Researcher: The target is subunit IIA of a PTS sugar transporter from Lactobacillales, and the binder is a nanobody.

Target: MDIRDLLLKNVMIMDLKGTTKEAVIDEMVAKYHAEGIVTDADEYRNDILKRESESTTGIGEGIAMPHAKDSAVTRATVLFAKSTKGVDFNALDGQPVHLFFMIAAPEGANNEHLAALAALSSTFDQ

Starting nanobody: QVQLVESGGGLVQAGGSLRLSCAASGSVDGAFYRGWYRQAPGKQRELVAAITINGRLIYADSVKGRFTLSRDNAKNTVYLQMNSLKPEDTAVYYCNVNLDGNYWGQGTQVTVSS

A model of the two together, with the target as the first chain:
């Protein structure tokens, strides 16, 4: 599967307005909800934040990959978002995050599916 | 479905060395990162070292130059070589895999005596 097939043009935010971790997650989840990818924004938001609180998905060099499996997700999708100012995401290298790849997966998705989406997203960043 | 087994902790005098191992059972292919966190009594768990999906090594400032993270893919194992140990390194060290969720080992105690 080509990563470009997963990055739907309608699921992009070229200028995130939020300045905090929760604010940018809220914006990305709202975009997913507006596009019909996520049917319950509050549930998905809470799953993303819970997952993030266990350890960061800010993998360094200005990149984060927030993700959670959730029954509110209608199909596997990757959302791209950009923050010009950068956001403190408690990234592994201590740097602000500017590029976000939010990986949405239905609850029944296999772990291999989510891992494949993550691997494809990291390759795209190259 | 991923289980992590740490080994190699123990008691060592300041200036000494220890090597921690973390063997994974199950696939960790596609993990966003693997590595080590530590938690001293009364403190928050903190990152020690990680290797990201792109192969980049990241170290906490407090351990740079003293600790080295390495990986043996054939054994599905990551290692943490800890040199020039200080009493401040005393903590429980937890292996971590960040994949579809966070997977944690049970922890291994490292105690550095002065």
């Amino acid at each position: 599967m080509d990563i470009r097939d997963l990055l739907l043009k309608n699921v992009m935010i070229m200028d995130l307005k939020g300045t905090t971790k929760e604010a940018v997650i809220d914006e990305m989840v709202a975009k997913y909800h507006a596009e019909g990818i996520v049917t319950d924004a509050d549930e998905y938001r809470n799953d993303i934040l819970k997952r993030e609180s266990e350890s960061t998905t800010g993998i360094g060099e200005g990149i984060a990959m927030p993700h959670a499996k959730d029954s509110a997700v209608t199909r596997a999708t990757v959302l791209f978002a950009k923050s010009t100012k950068g956001v403190d995401f408690n990234a592994l290298d201590g740097q602000p995050v500017h590029l976000f790849f939010m990986i949405a997966a239905p609850e029944g998705a296999n772990n291999e599916h989510l891992a494949a989406l993550a691997a494809l997203s990291s390759t795209f960043d190259q | 479905q991923v289980q992590l087994v740490e080994s190699g902790g123990g008691l060592v005098q300041a200036g000494g060395s220890l090597r921690l191992s973390c063997a994974a059972s199950g696939s960790v292919d596609g993990a966003f990162y693997r590595g080590w966190y530590r938690q001293a009594p009364g403190k928050q768990r903190e990152l020690v070292a990680a290797i990201t999906i792109n192969g980049r090594l990241i170290y906490a400032d407090s351990v740079k130059g003293r600790f080295t993270l390495s990986r043996d893919n054939a054994k599905n194992t990551v290692y943490l070589q800890m040199n020039s140990l200080k009493p401040e390194d005393t903590a429980v060290y937890y292996c971590n895999v960040n994949l579809d969720g966070n997977y944690w080992g049970q922890g291994t105690q490292v105690t550095v005596s002065s």

What is the site like?

Modeller: It spans helices, loops and a strand, mixing charged side chains with hydrophobic ones such as the target's Met65 and Leu92. Numbering is sequential along each chain, not an antibody scheme. None of these binders has been made or tested, so structures and outcomes alike are predictions.

Researcher: What happens with asparagine 54 to glutamine, in CDR2?

Modeller: The score is essentially unchanged, so the parent sequence stays. Asn54 only grazes the target's Ser122, and the longer amide finds no lasting partner.

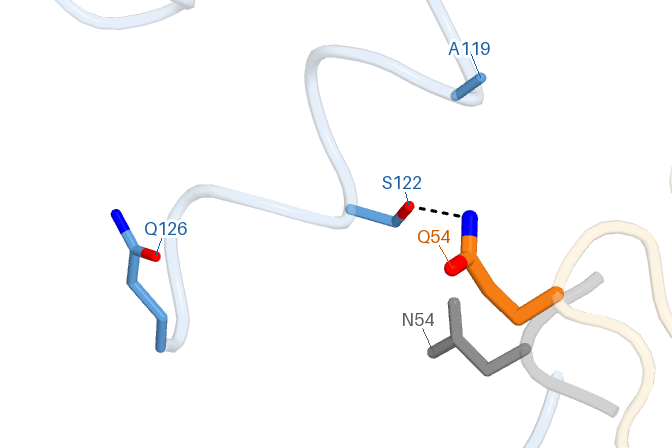
Asparagine 54 to glutamine near the target's Ala119 and Ser122, with the old side chain gray, the new one orange and target residues blue. Only one of the repeated predictions is pictured each time, with dashes for its possible hydrogen bonds; the text counts only contacts that most of the models share.

Researcher: How about glycine 30 to alanine and tyrosine 33 to arginine in CDR1, with asparagine 102 to tyrosine in CDR3?

Modeller: This mutant scores below the parent. Originally, Tyr33 hydrogen-bonds to the target's Ser55 and Thr56 backbone, Asn102 also bonds to Ser55, and Gly30 brushes Ala115. The mutant cannot be placed reliably, and no single mutation can be blamed.

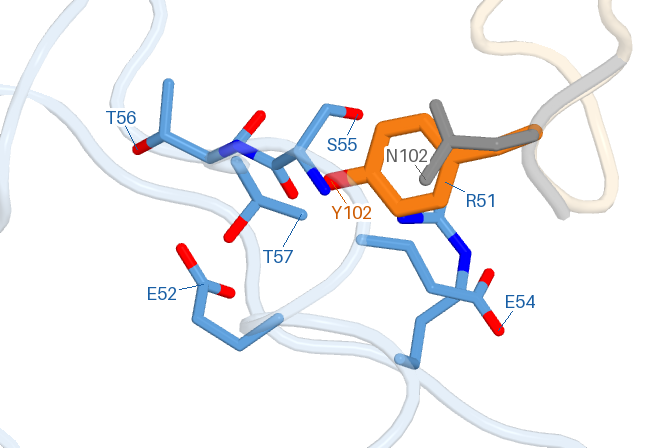
Asparagine 102 to tyrosine, overlaid on the parent's pose, near the target's Glu54 and Ser55.

Researcher: And asparagine 54 to leucine?

Modeller: The modelled interface improves, making this the parent sequence. Leu54 packs against the target's Ile59, as the binder's Thr52 now does, although CDR3 loses hydrogen bonds to the target's Thr56 and His67. A hydrophobic side chain probably suits this nonpolar patch better than either amide.

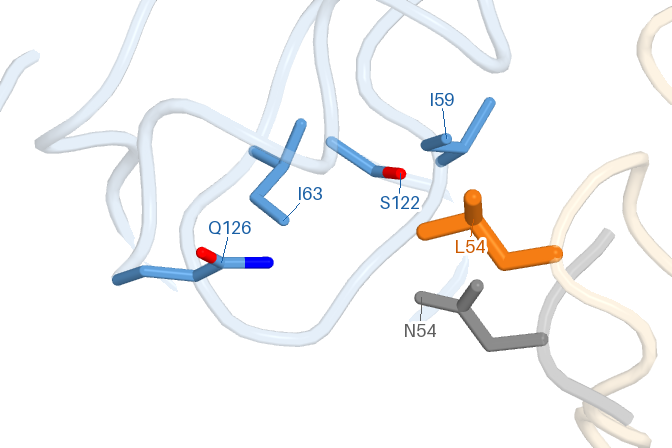
Asparagine 54 to leucine near the target's Ile59 and Ile63.

Researcher: What about serine 27 to threonine and phenylalanine 32 to tyrosine in CDR1, plus threonine 52 to asparagine in CDR2?

Modeller: The mutant is level with the parent, which stays. In a shifted pose, Tyr32 keeps the phenylalanine's packing on the target's Met65 and His67 and hydrogen-bonds to the latter. Asn52 bonds to the target's Ile59 backbone, while Thr27 has no steady partner. Extra hydrogen bonds need not bring a net gain.

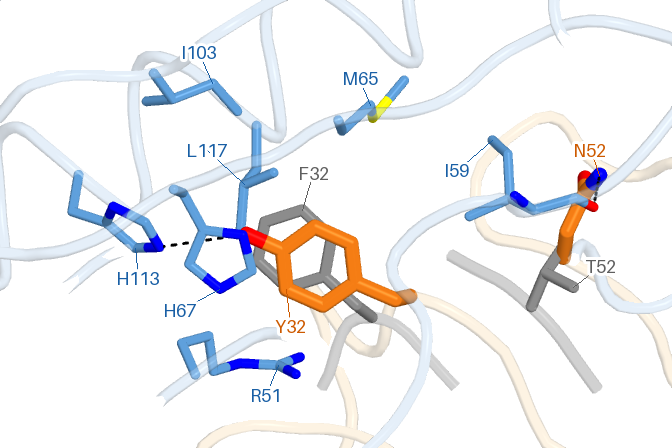
Phenylalanine 32 to tyrosine and threonine 52 to asparagine near the target's Ile59, Met65 and His67.

Researcher: Serine 27 to alanine, phenylalanine 32 to histidine and, in CDR2, alanine 50 to tyrosine?

Modeller: That is far inferior by the score. The pose shifts, with His32 still against the target's Met65 and His67, but Thr52 leaves the target's Ile59, and neither Ala27 nor Tyr50 holds a contact. A more polar ring at 32 or added bulk at 50 could be responsible.

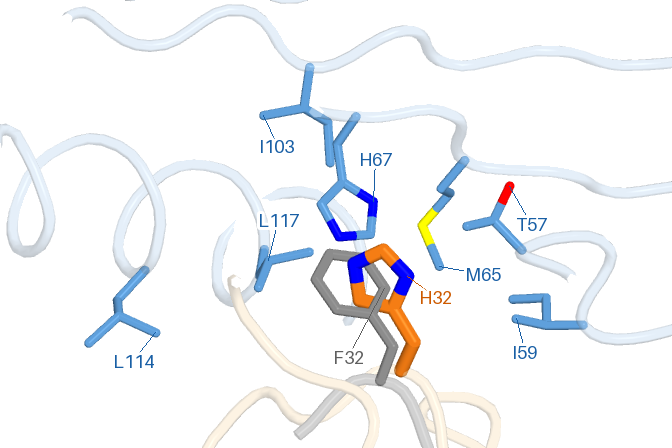
Phenylalanine 32 to histidine near the target's Ile59, Met65 and His67.

Researcher: What does glycine 101 to serine do in CDR3?

Modeller: It leaves the score about the same and is not kept. Serine, like glycine, only skims the target's Arg51.

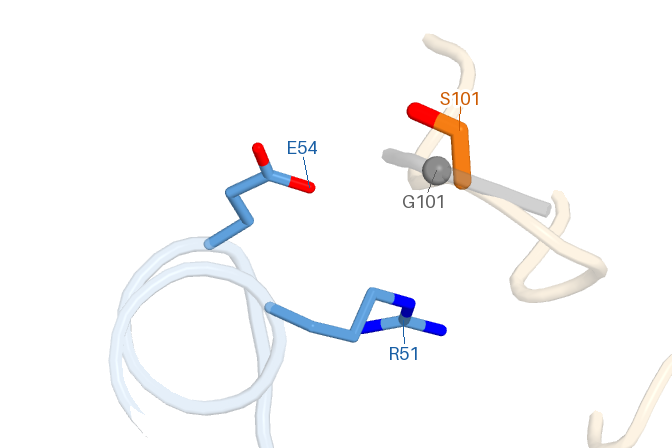
Glycine 101 to serine near the target's Arg51 and Glu54.

Researcher: And glycine 101 to threonine?

Modeller: The result is a tie, so glycine stays. Threonine hydrogen-bonds to the target's Glu54, but an exposed bond may offer little over bonding to water.

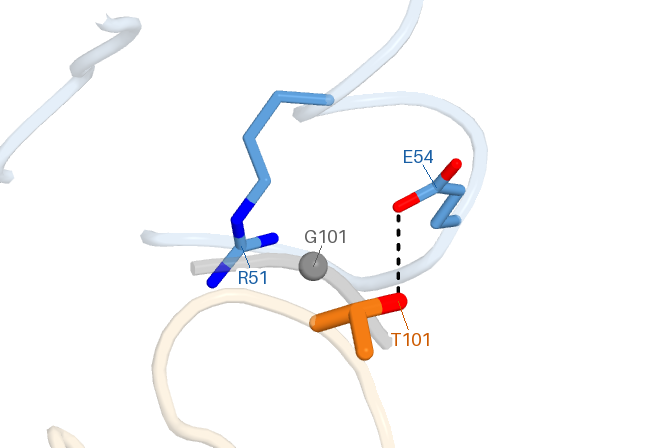
Glycine 101 to threonine near the target's Arg51 and Glu54.

Researcher: What about aspartate 29 to glycine in CDR1, alanine 50 to proline, and aspartate 100 to glycine in CDR3?

Modeller: They score alongside the parent and are dropped. Gly29 removes a negative charge near the target's Glu112, but Gly100 gives up packing on the target's Asn111. Pro50, like alanine, merely grazes the target's Leu92. Small effects may cancel.

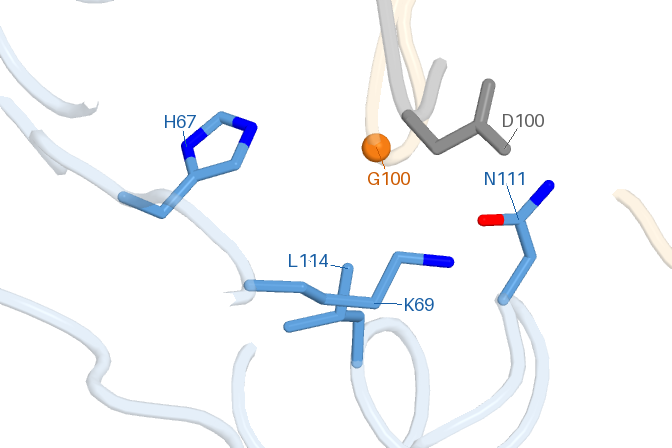
Aspartate 100 to glycine near the target's Lys69 and Asn111.

Researcher: Aspartate 29 to arginine alone?

Modeller: The score hardly moves, and the parent stands. Arginine removes the like-charge pairing with the target's Glu112 but forms no salt bridge, suggesting that charge matters little here.

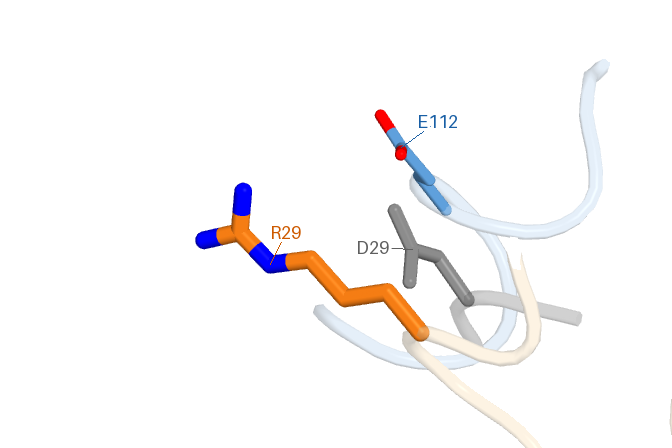
Aspartate 29 to arginine near the target's Glu112.

Researcher: How do tyrosine 33 to proline, threonine 52 to isoleucine and leucine 54 to methionine fare?

Modeller: The modelled interface deteriorates sharply. The nanobody sits differently, and Pro33 retains none of the tyrosine's contacts. Ile52 lies on the target's Leu92 and Met54 makes a backbone hydrogen bond to its Asp125. All three positions leave the target's Ile59, though their separate effects are unknown.

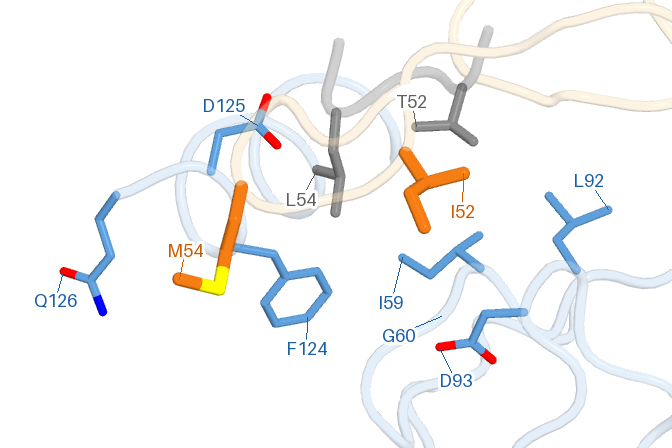
Threonine 52 to isoleucine and leucine 54 to methionine near the target's Ile59, Leu92 and Asp125.

Researcher: Tyrosine 33 to isoleucine?

Modeller: It scores on a par with the parent, so tyrosine stays. Isoleucine loses the hydrogen bonds to the target's Ser55 and Thr56 but still packs on its Ile59 and Leu92, while the binder's Asn98 picks up the Thr56 backbone. The tyrosine's bonds appear replaceable.

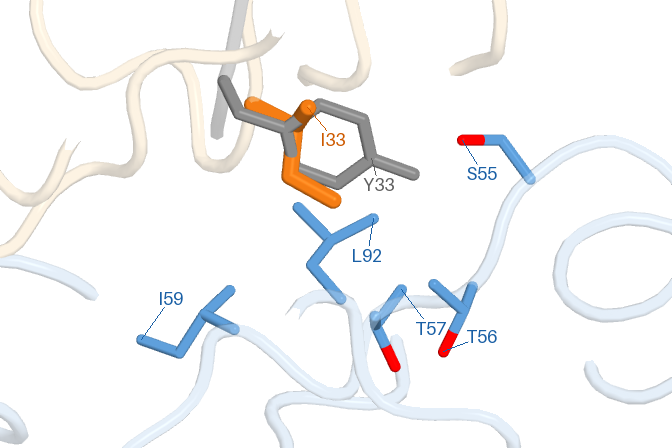
Tyrosine 33 to isoleucine near the target's Ser55, Ile59 and Leu92.

Researcher: And isoleucine 53 to proline, in CDR2?

Modeller: The mutant falls far below the parent. Ile53 rests on the target's Ala115, whereas with proline no dependable pose emerges. Proline's constrained backbone may distort the loop.

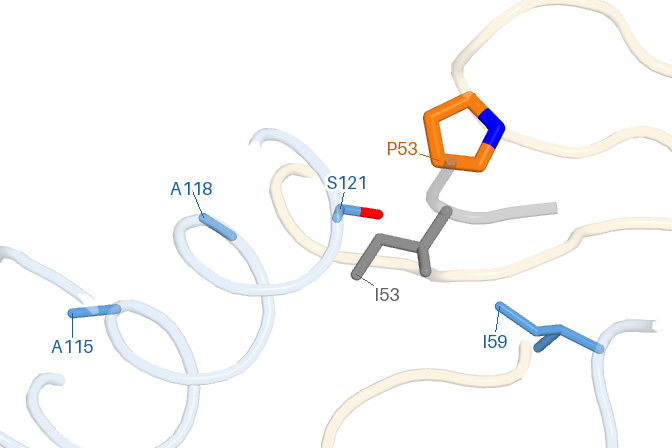
Isoleucine 53 to proline near the target's Ala115 and Ala118.

Researcher: What about tyrosine 33 to phenylalanine?

Modeller: By the score, it is inferior. Phenylalanine keeps the target's Leu92 but loses both the hydrogen bonds and the packing on its Ile59. Since isoleucine manages without those bonds, the lost packing is the likelier cause.

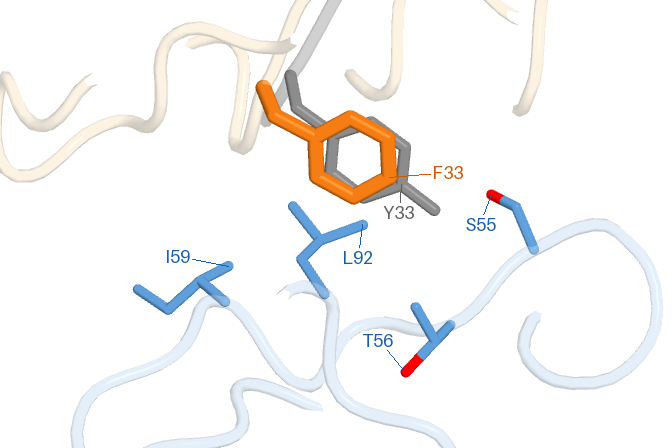
Tyrosine 33 to phenylalanine near the target's Ser55, Ile59 and Leu92.

Researcher: Asparagine 102 to alanine?

Modeller: This mutant is superior by the score and becomes the parent sequence. Asn102 by now only brushes the target's Glu54 and Ser55, whereas alanine packs on its Arg51 and Glu54. The pose shifts, bringing the binder's Phe32 onto the target's Thr57 and Ile59, and framework Tyr37 onto Ser55. The smaller side chain may allow a closer fit.

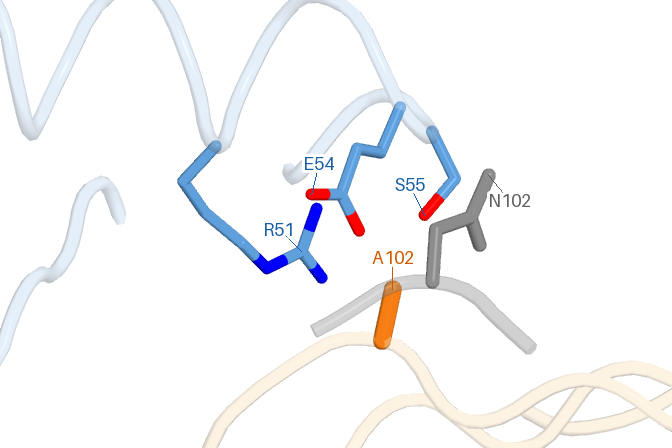
Asparagine 102 to alanine near the target's Arg51, Glu54 and Ser55.

Researcher: What does glycine 101 to serine do in this parent?

Modeller: Here it scores far below. Serine only grazes the target's Arg51 and Glu54. CDR3 gains backbone hydrogen bonds, but the binder's Tyr37 and Trp104 come off the target's Ser55, and Leu99 off its Leu114. That lost packing may explain why a previously neutral mutation now costs so much.

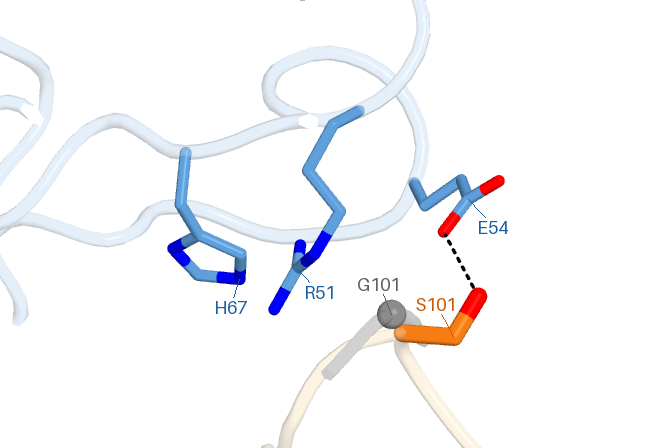
Glycine 101 to serine near the target's Arg51, Glu54 and His67.

Researcher: And phenylalanine 32 to leucine, with asparagine 98 to lysine and glycine 101 to serine in CDR3?

Modeller: Together they score above the parent, and all are carried forward. Leu32 keeps the ring's packing on the target's Thr57, Ile59, Met65 and His67. Where Asn98 bonded to the target's Arg51 and Ser55, Lys98 bonds to their backbones, whose carbonyls suit its positive tip. Ser101 now hydrogen-bonds to Arg51. Serine alone is harmful, so the combination matters, but credit cannot be divided.

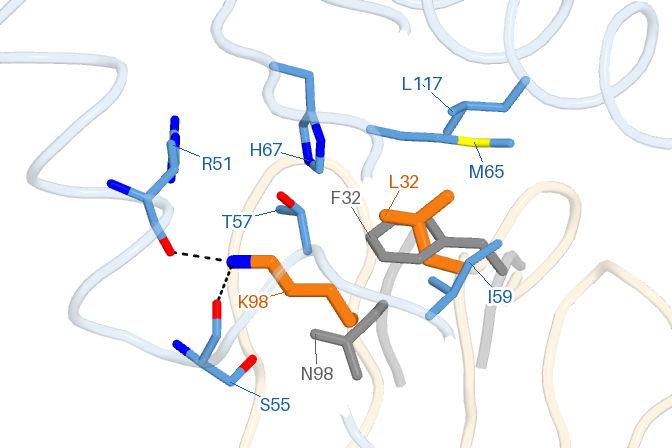
Phenylalanine 32 to leucine and asparagine 98 to lysine near the target's Arg51, Ser55, Ile59 and Met65.

Researcher: Tyrosine 33 to arginine, on its own?

Modeller: The modelled interface deteriorates greatly. Arginine keeps the hydrogen bonds to the target's Ser55 and Thr56 but loses packing on Thr56 and Ile59, and the binder's Leu32 leaves the target's His67. The bonds seem insufficient, and a charge probably fits poorly among these nonpolar neighbours.

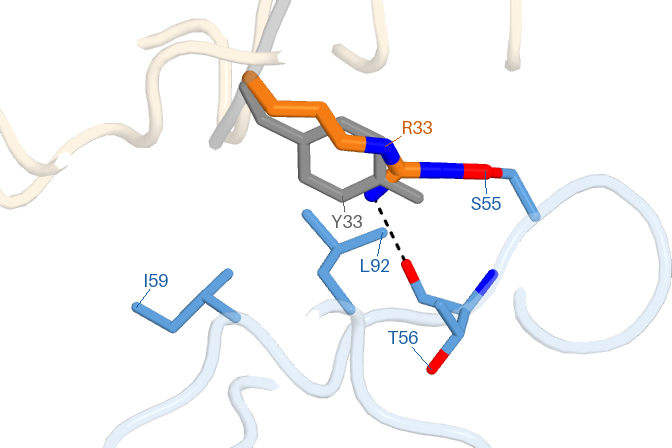
Tyrosine 33 to arginine near the target's Ser55, Thr56, Ile59 and Leu92.

Researcher: What about asparagine 96 to tyrosine, aspartate 100 to asparagine and serine 101 to arginine, all in CDR3?

Modeller: The mutant scores below the parent. Tyr96 firms up a slight contact with the target's Ser55, but Asn100 loses the salt bridge to its Lys69, and Arg101 replaces a hydrogen bond to its Arg51 with a like-charge encounter. Either charge change could be the cost.

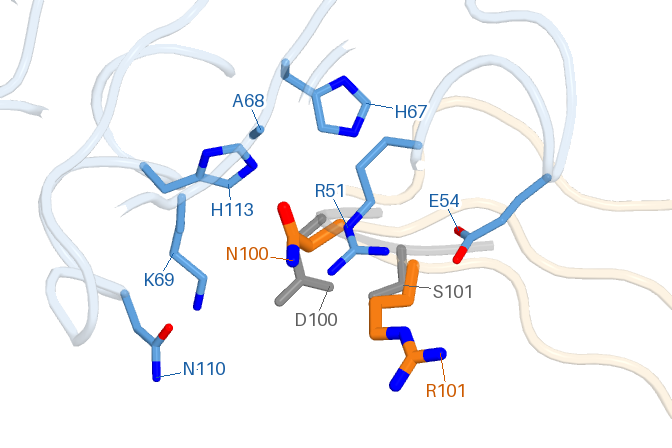
Aspartate 100 to asparagine and serine 101 to arginine near the target's Arg51 and Lys69.

Researcher: And isoleucine 53 to tyrosine?

Modeller: There is no real change in score, so isoleucine stays. Tyrosine keeps the target's Leu117 and trades Ser121 for Ile59 and Met65, while the binder's Tyr33 and Leu54 leave Ile59. The packing seems merely redistributed.

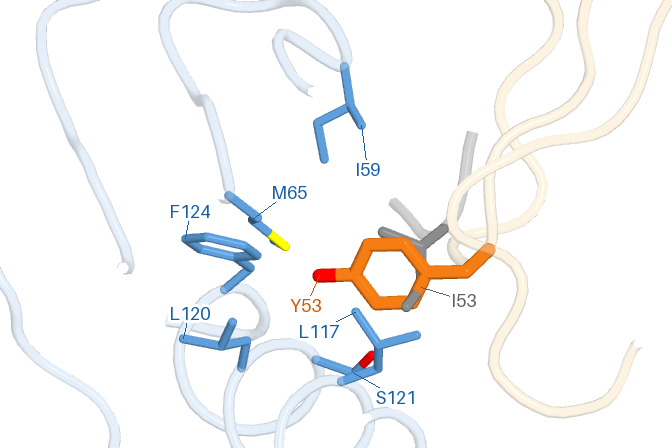
Isoleucine 53 to tyrosine near the target's Ile59, Met65 and Leu117.

Researcher: Which design is best overall?

Modeller: The one carrying Leu32, Leu54, Lys98, Ser101 and Ala102. It scores far above the start, and its interface is predicted with confidence.

Final nanobody: QVQLVESGGGLVQAGGSLRLSCAASGSVDGALYRGWYRQAPGKQRELVAAITILGRLIYADSVKGRFTLSRDNAKNTVYLQMNSLKPEDTAVYYCNVKLDSAYWGQGTQVTVSS

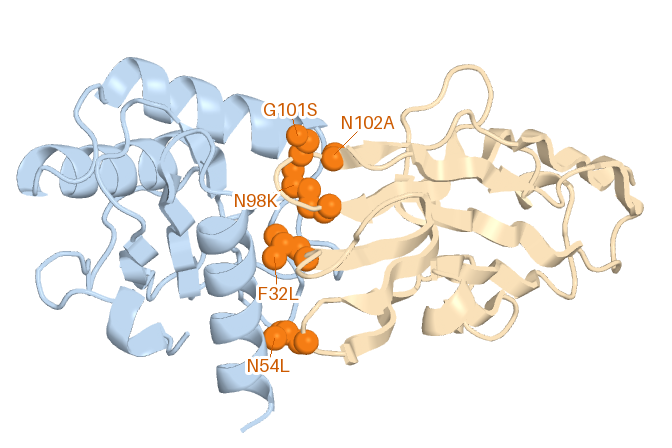
The final complex, with the target pale blue, the binder pale orange and side chains that differ from the start as orange spheres.

Researcher: What does this target want from a binder?

Modeller: The predictions favor hydrophobic cover around the target's Ile59, Met65 and Leu92. That means leucine or phenylalanine at binder position 32, tyrosine or isoleucine at 33, isoleucine or tyrosine at 53, and leucine at 54. The binder's Leu47 and Ile58 also pack on Leu92, and its Arg56 pairs with the target's Glu61, though none of these is varied.

In CDR3, they favor a small alanine at 102, and Lys98 with Ser101, in the company of Leu32, bonding to the target's Arg51 and Ser55. Asp100 supplies a salt bridge to the target's Lys69.

They disfavor arginine or phenylalanine at 33, proline at 53, serine added alone at 101 beside Ala102, and possibly a more positive CDR3 facing the target's Arg51 and Lys69. New hydrogen bonds alone are a poor guide, particularly when packing is lost.